# Fitting a nanobody around a phenylalanine on a NifU domain

A phenylalanine on a beta strand sat at the center of this binding site, with nanobody side chains gathered around it. It belonged to the target, a bacterial NIF system FeS cluster assembly NifU N-terminal domain-containing protein.

Target sequence: MKYSPDVIDHVQHPRNVGSLPVDGIDVGTGLVESPEHGVVTRLQIKVDSATGIINEARFKTFGCGFAIASSSIVTEWIKGQTLNKALAIKPADIEKALDLSSSKRHCSVLAEDAVKAAIADYRKKRG

Starting nanobody, numbered sequentially rather than by an antibody scheme: EVQLLESGGGEVQPGGSLRLSCAASGFTIHSAFMGWYRQAPGKQREWVSWIDIGGSTDYAESVKGRFTISRDNAKNTLYLQMSSLRAEDTAVYYCAKLEYSEDPDGSFHWGQGTLVTVKP

Predicted complex (target, then binder):
Amino acid sequence: MKYSPDVIDHVQHPRNVGSLPVDGIDVGTGLVESPEHGVVTRLQIKVDSATGIINEARFKTFGCGFAIASSSIVTEWIKGQTLNKALAIKPADIEKALDLSSSKRHCSVLAEDAVKAAIADYRKKRG
Amino acid sequence: EVQLLESGGGEVQPGGSLRLSCAASGFTIHSAFMGWYRQAPGKQREWVSWIDIGGSTDYAESVKGRFTISRDNAKNTLYLQMSSLRAEDTAVYYCAKLEYSEDPDGSFHWGQGTLVTVKP
Repeated sequence: MKYSPDVIDHVQHPRNVGSLPVDGIDVGTGLVESPEHGVVTRLQIKVDSATGIINEARFKTFGCGFAIASSSIVTEWIKGQTLNKALAIKPADIEKALDLSSSKRHCSVLAEDAVKAAIADYRKKRG
Repeated sequence: EVQLLESGGGEVQPGGSLRLSCAASGFTIHSAFMGWYRQAPGKQREWVSWIDIGGSTDYAESVKGRFTISRDNAKNTLYLQMSSLRAEDTAVYYCAKLEYSEDPDGSFHWGQGTLVTVKP
């Protein structure tokens, strides 16, 4: 098998592709880039301010299938989680779940960075 | 065969404007996720803007409000309208097409680039 079934699934059927309104106080937006590889991900979360739980996540990735799959799986994981739980996700978790080779580590790192950036943006908006 | 050909680069004064063009062949630009990148001397290539298949756009923070990406489907051409240009915008600008396929190793098709020089 040339690629893991999970990578193929997330490339062919990416979850949570799309956008949320950027001007919402409940929406955090991360826009991150891997300059060496030219991959760009925009990841957005909508947070219930009373509970601190991520209710929605959306992404767009301009990059290879491994970058798309990394964003797809991480947006599935963070839905229903607190901000602190989402921040605990590490690139190694993504790499293990998708059986990514070390040459694709930039994809998992970028997905983690996108989540961090979205949460940082949300927290900045909330003061 | 996918081909991207950039044009419209040149020298411009600070505060000036330029429009870059990317003539596409071998595919329909309306059906593609397209982007602009740039590379300044001695720096890594950086993302500038994208336009997705549905026409939704996003911009790097450094260019937001000054640059506008658009496309002309009849001419099969992608544009980058640049205004309020600054010295830090000096770079070779590249058009990019996402090679979105069932193969996860797919990536980008790049143009050859067009040089924009903003005089200090």

All structures and binding outcomes here were computed predictions, and none was measured in an experiment.

That phenylalanine, target F62, lay against binder F33, Y37, W50, A96, L98 and F108. Nearby, target K60 and R42 paired with aspartates in CDR2, while the tip of CDR3 reached target Y3, G65 and F66. Each variant was built on, and compared with, the template, meaning the best design up to that point.

## CDR3 and its neighbors in CDR2

D52Y+P104G altered both loops. Binder D52 had formed a salt bridge with target K60, while P104 had rested against target Y3, V7, I8, V11, G65 and F66, with a backbone hydrogen bond to G65. The predicted result was a large loss relative to the template. No reliable bound structure emerged. Losing either the charge pair or the rigid proline ring could have been responsible.

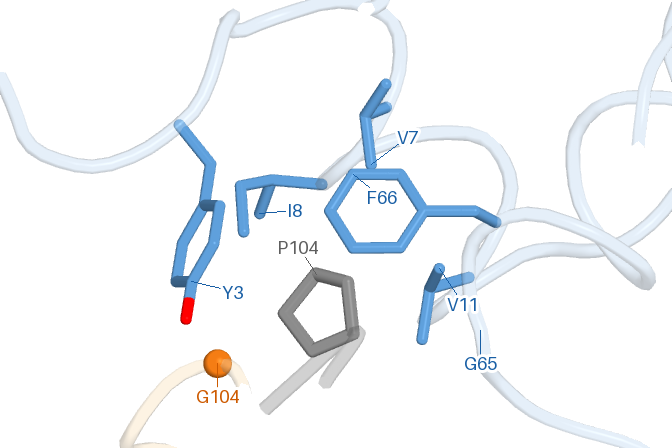
P104G laid onto the template's pose near target Y3, I8, G65 and F66, with the old side chain gray, the new residue orange and target residues blue. Each close-up shows one of several predicted models, with close polar atoms joined by dashes; a bond that most other predictions lack is treated as absent in the text.

P104G+D105T paired the same proline substitution with a change to binder D105, which had contacted target Y3 and F66, hydrogen-bonded to Y3 and formed a salt bridge with target K104. The pair was predicted to make a far poorer binder, with no dependable pose. Suspicion fell on P104G, common to both variants, although it was never tested alone.

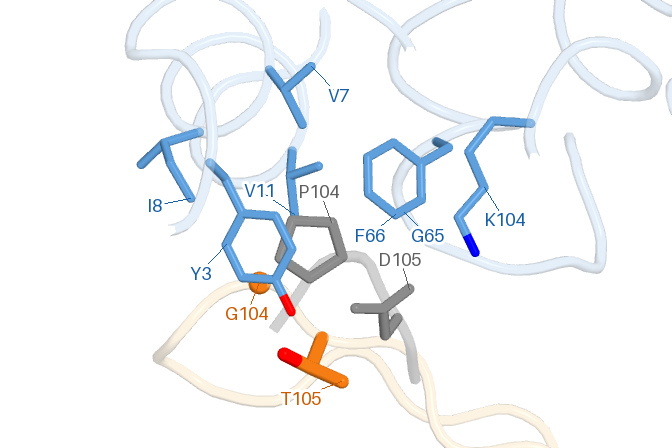
P104G+D105T laid onto the template's pose, beside target Y3, G65, F66 and K104.

Y100M replaced a CDR3 tyrosine that had no consistent contact with the target. Computed affinity fell steeply. The complex could not be placed with confidence, and the contacts did not explain why.

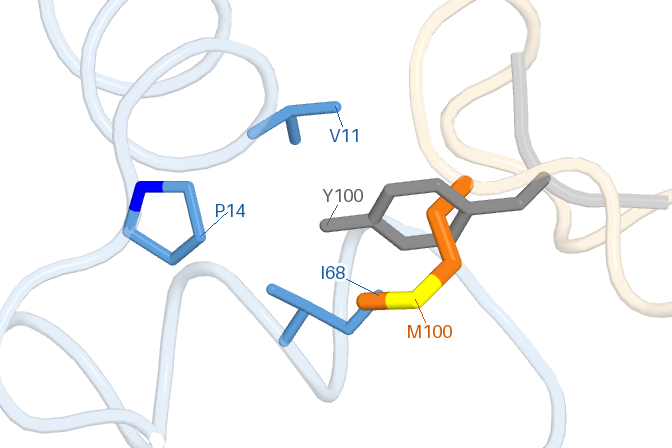
Y100M near target V11, P14 and I68.

K97T changed a residue at the base of CDR3 that only grazed target F62. By the model's reckoning, this was a much weaker binder than the template. Threonine grazed F62 too, so the cause may have been indirect, perhaps a change in how the loop was supported.

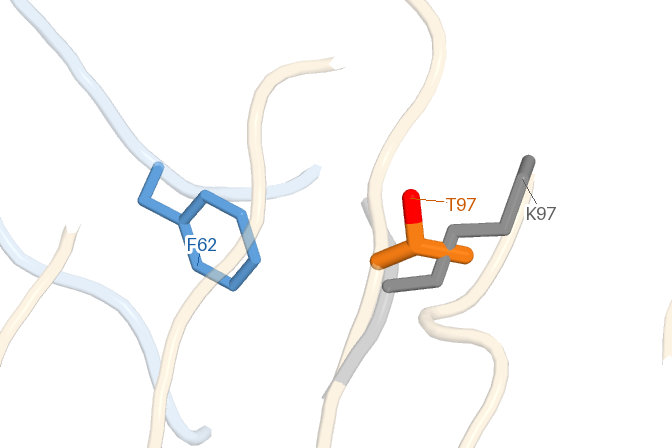
K97T beside target F62.

D103T+D105K replaced the CDR3 aspartates that hydrogen-bonded to target Y3, with D105 also pairing with target K104. The modelled effect on binding was strongly detrimental, and the pose was uncertain. A lysine facing another lysine might have been repelled, but that could not be separated from the loss of D103.

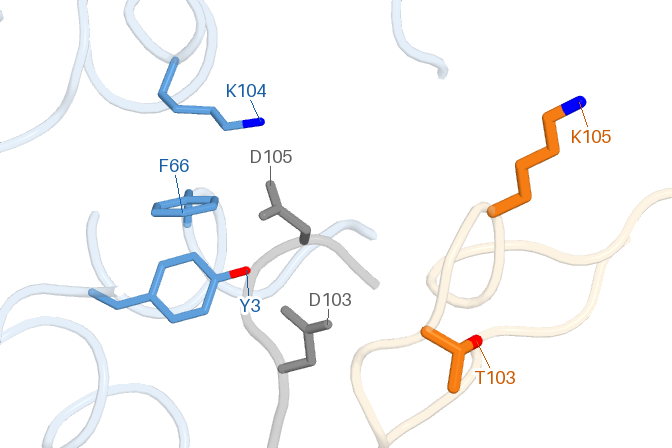
D103T+D105K laid onto the template's pose near target Y3, F66 and K104.

## The target's strands and the adjoining helix

W50E exchanged the CDR2 tryptophan that spanned target V40, R42, K60 and F62. In the prediction, it heavily disfavored complex formation, leaving no trustworthy pose. Although glutamate complemented the charges of R42 and K60, this surface probably needed a broad ring to cover its nonpolar parts.

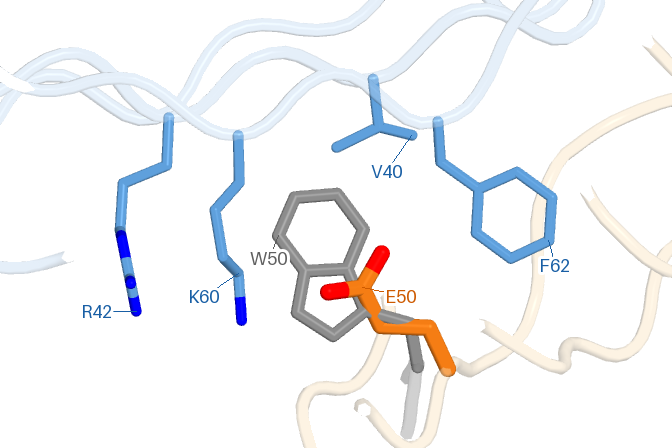
W50E facing target V40, R42, K60 and F62.

E102G removed a CDR3 side chain that brushed I8, V11 and Q12 on a target helix. Predicted binding showed a gain, and the variant became the template. Glycine still skimmed V11 and Q12. Binder P104 gained a backbone hydrogen bond to target F66, although its packing on G65 was lost, as was that of binder D103 on target Y3. Glycine's flexibility may have let the loop tip settle better.

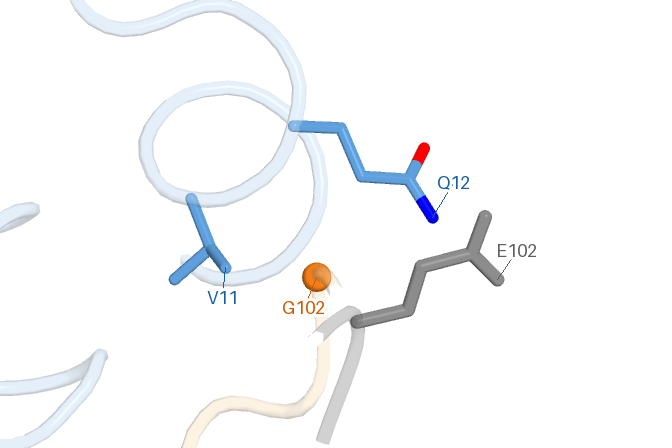
E102G beside target V11 and Q12.

W50E was then applied to this template, again replacing the ring over the target's strands. It was predicted to leave a much poorer binder, with no convincing pose. The adjustment in CDR3 apparently could not compensate for the tryptophan.

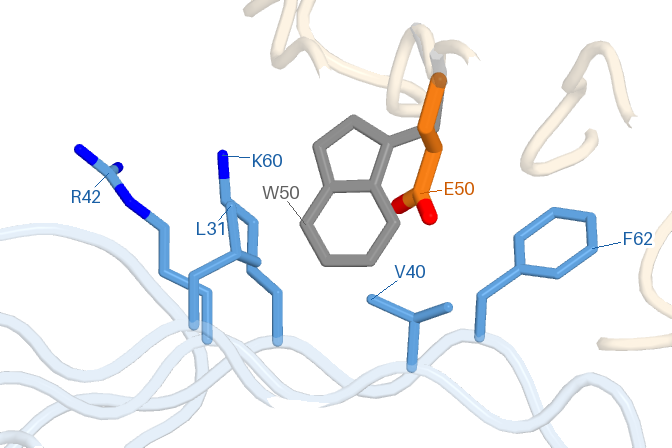
W50E laid onto the template's pose near target L31, V40, R42, K60 and F62.

L98Q put an amide in place of a CDR3 leucine that lay against target F62 and G63. Expected affinity rose, and the substitution was carried forward. Glutamine kept the F62 contact and added hydrogen bonds to the backbone of target T61 and G63. It likely satisfied polar groups that leucine could only cover.

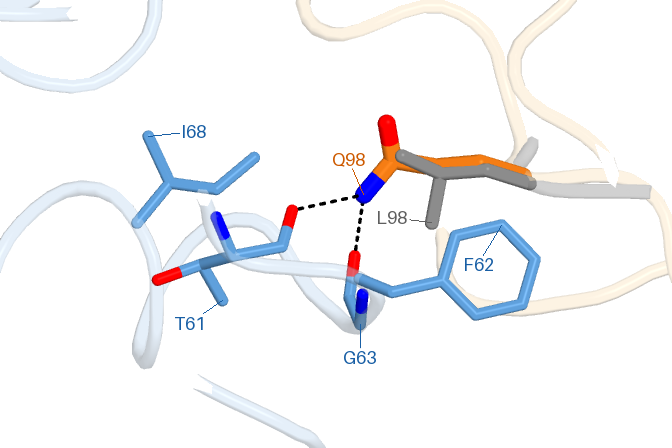
L98Q with target T61, F62, G63 and I68.

## Around target K60 and F62

G54D+D105T changed a CDR2 glycine with no regular target contact, along with the aspartate that engaged target Y3, F66 and K104. The model judged this a stronger binder, and both substitutions joined the template. D54 formed a salt bridge with target K60, against which binder F33 and D52 now packed, while binder D58 lost its packing on target R42. T105 stayed against Y3 and F66 without the aspartate's hydrogen bond or salt bridge. Better enclosure of K60 was a plausible cause, but neither substitution was isolated.

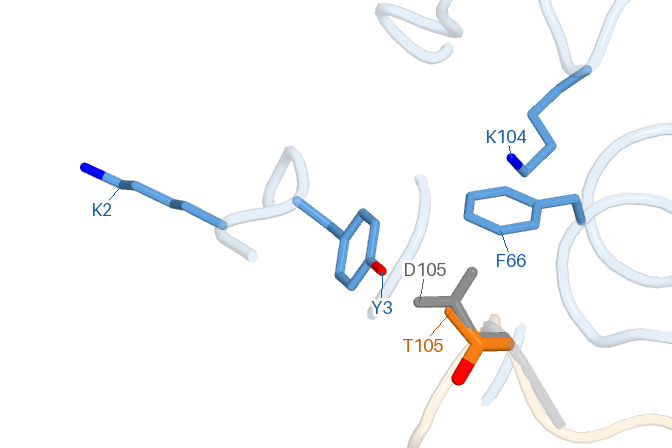
D105T near target K2, Y3, F66 and K104.

G35N+T105F enlarged a CDR1 glycine that scarcely reached target F62 and the threonine lying on target Y3 and F66. The computed effect was severely detrimental. N35 pressed against F62, and F105 kept the threonine's partners. Despite new contacts elsewhere, hydrogen bonds from binder Q98 to target T61 and from binder Y100 to target V11 disappeared, as did binder F33's contact with K60. Either larger side chain could have nudged the interface out of register.

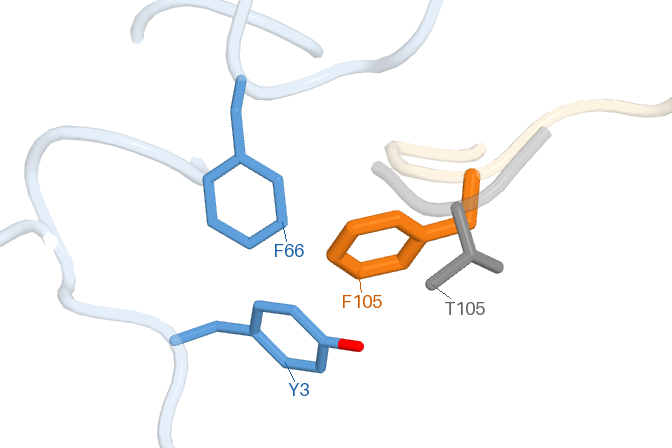
T105F beside target Y3 and F66, with the template laid onto the variant's pose.

D52P replaced an aspartate that both touched target K60 and paired with its charge. Predicted affinity dropped sharply. Proline still touched the lysine, and binder S56 gained hydrogen bonds to it, but the salt bridge from position 52 was gone. That charge probably mattered, though proline may also have strained CDR2.

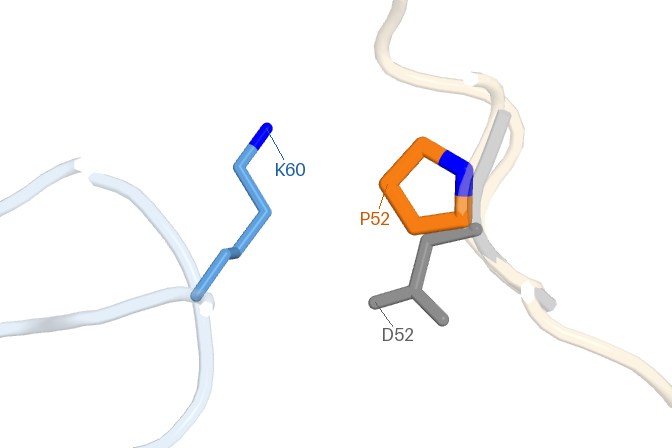
D52P beside target K60.

G35L changed only the glycine at the edge of target F62. By the model's estimate, it bound far more weakly than the template. Leucine made contact with F62, but binder W50 lost its own contact with that ring. Binder D54's salt bridge to target K60 and binder W47's backbone hydrogen bond to target E33 also vanished. Glycine seemed to provide room that F62 needed, which would fit the G35N variant too.

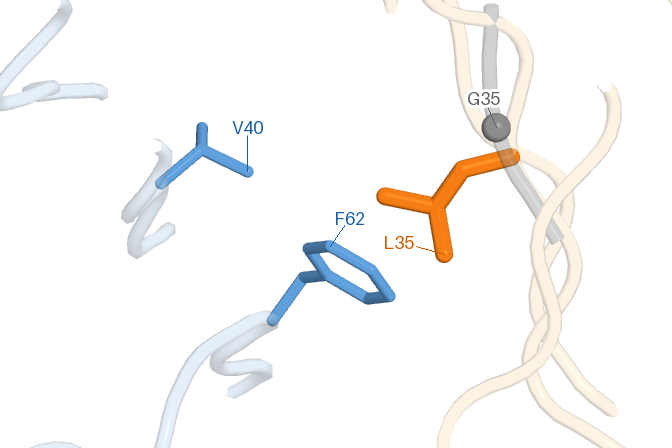
G35L next to target V40 and F62.

A96G+F108I trimmed CDR3 side chains that both contacted target F62, with F108 also meeting G63. The pair likely disfavored complex formation, a clear predicted loss though not a drastic one. I108 kept both partners, but G96 hardly reached F62, and binder Q98 lost its hydrogen bond to target T61. Either substitution may have loosened the fit around the ring.

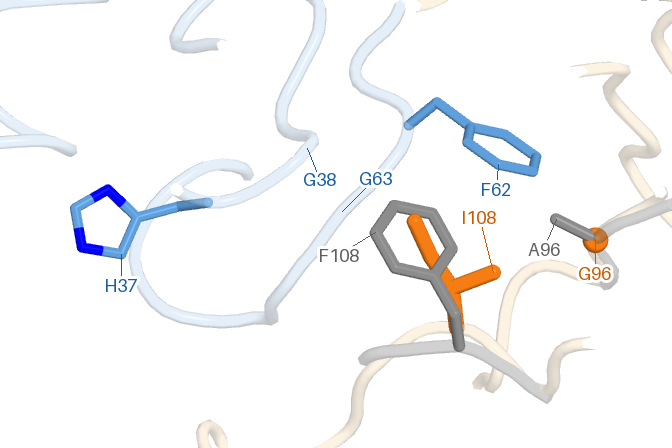
A96G+F108I with target H37, G38, F62 and G63.

D52W+Q98L replaced the aspartate paired with target K60 and the glutamine that touched F62 and bonded to the T61 and G63 backbone. Modelled binding showed a large loss, with no reliable pose. Neither new side chain could reproduce those polar interactions, and earlier single substitutions at these positions suggested that both changes contributed.

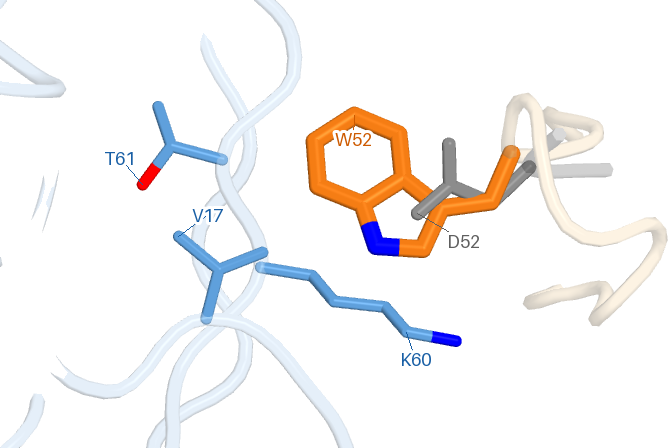
D52W near target V17, K60 and T61.

## Aromatic side chains in CDR3 and CDR2

Y100L replaced a tyrosine that, in this template, hydrogen-bonded to the backbone of target V11. Binding was predicted to be about unchanged, and the template was kept. Leucine settled against target I68. Binder D103 gained a hydrogen bond to target Y3 and binder S107 met target C64, while binder G106 lost its backbone bond to target G65. These trades may have cancelled out. Why methionine had fared so differently, on an earlier template, remained unclear.

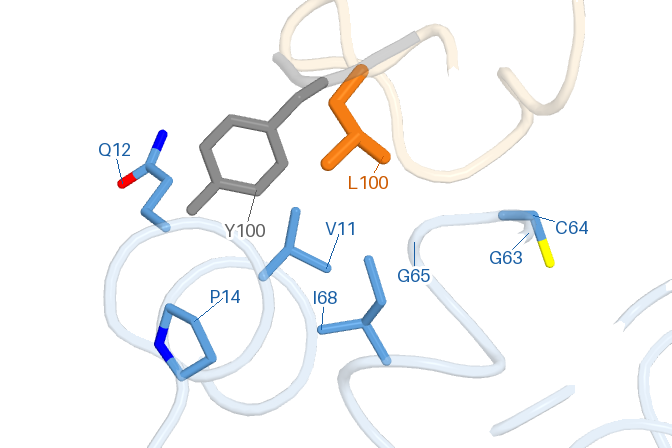
Y100L among target V11, P14, C64, G65 and I68.

W50E returned on the current template, where the tryptophan still covered target V40, R42, K60 and F62. Computed affinity again fell a long way, and the binder found no dependable pose. The added polar contacts apparently did not replace that packing.

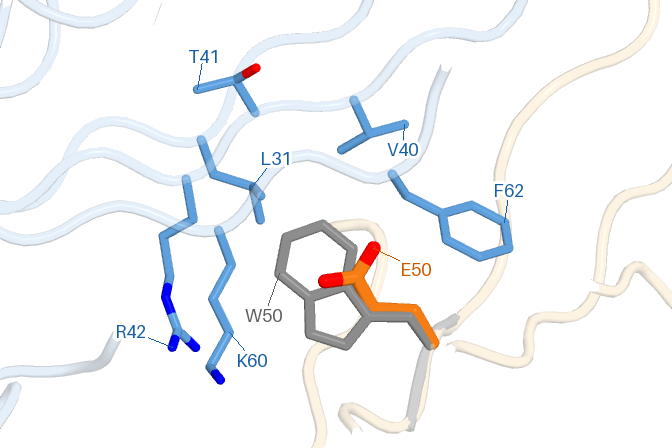
W50E laid onto the template's pose over target V40, T41, R42, K60 and F62.

W50Q offered the same target patch a neutral amide. The model rated it a much weaker binder than the template. Glutamine reached only F62, while binder A96 lost contact with that ring and binder W47 lost its backbone bond to target E33. The trouble with glutamate therefore probably went beyond charge, since both replacements lacked tryptophan's breadth.

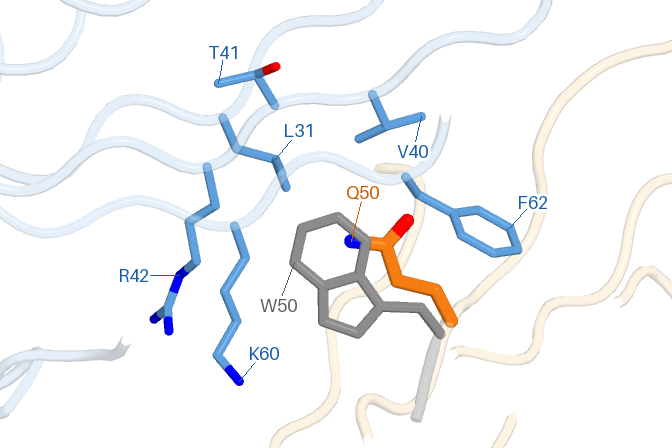
W50Q facing target L31, V40, R42, K60 and F62.

## The whole interface

The best design overall carried G54D+L98Q+E102G+D105T. It was predicted to bind far better than the start, with a confidently modelled interface.

Final sequence: EVQLLESGGGEVQPGGSLRLSCAASGFTIHSAFMGWYRQAPGKQREWVSWIDIDGSTDYAESVKGRFTISRDNAKNTLYLQMSSLRAEDTAVYYCAKQEYSGDPTGSFHWGQGTLVTVKP

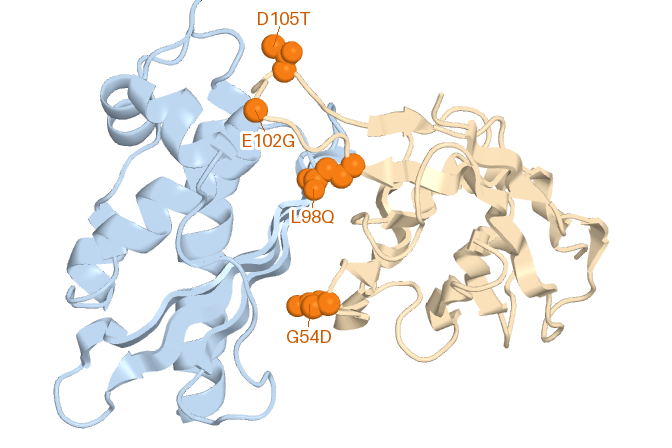
The final complex, with the target pale blue, the binder pale orange and side chains that differ from the start shown as orange spheres.

The predictions favored a snug enclosure of target F62, lined by binder F33, Y37, W50, A96 and F108. Position 50 called for a broad aromatic ring and position 35 for the space left by glycine. At 98, they preferred an amide that could touch F62 while bonding to the neighboring target backbone.

Around that core, the favored design met target K60 with aspartates at 52 and 54, and target R42 with another at 58. Its CDR3 combined a flexible G102 with P104 and T105 against target Y3 and F66, although the evidence for D54, P104 and T105 came only from paired substitutions. Position 100 accepted leucine as well as tyrosine.

The changes the predictions advised against were smaller polar residues at 50, bulk at 35, loss of the aspartate at 52, threonine at 97, methionine at 100, trimming 96 and 108 together, D103T+D105K and, probably, glycine at 104. Above all, they favored a binder that covered F62 without crowding it and supplied polar partners for the charges and backbone beside it.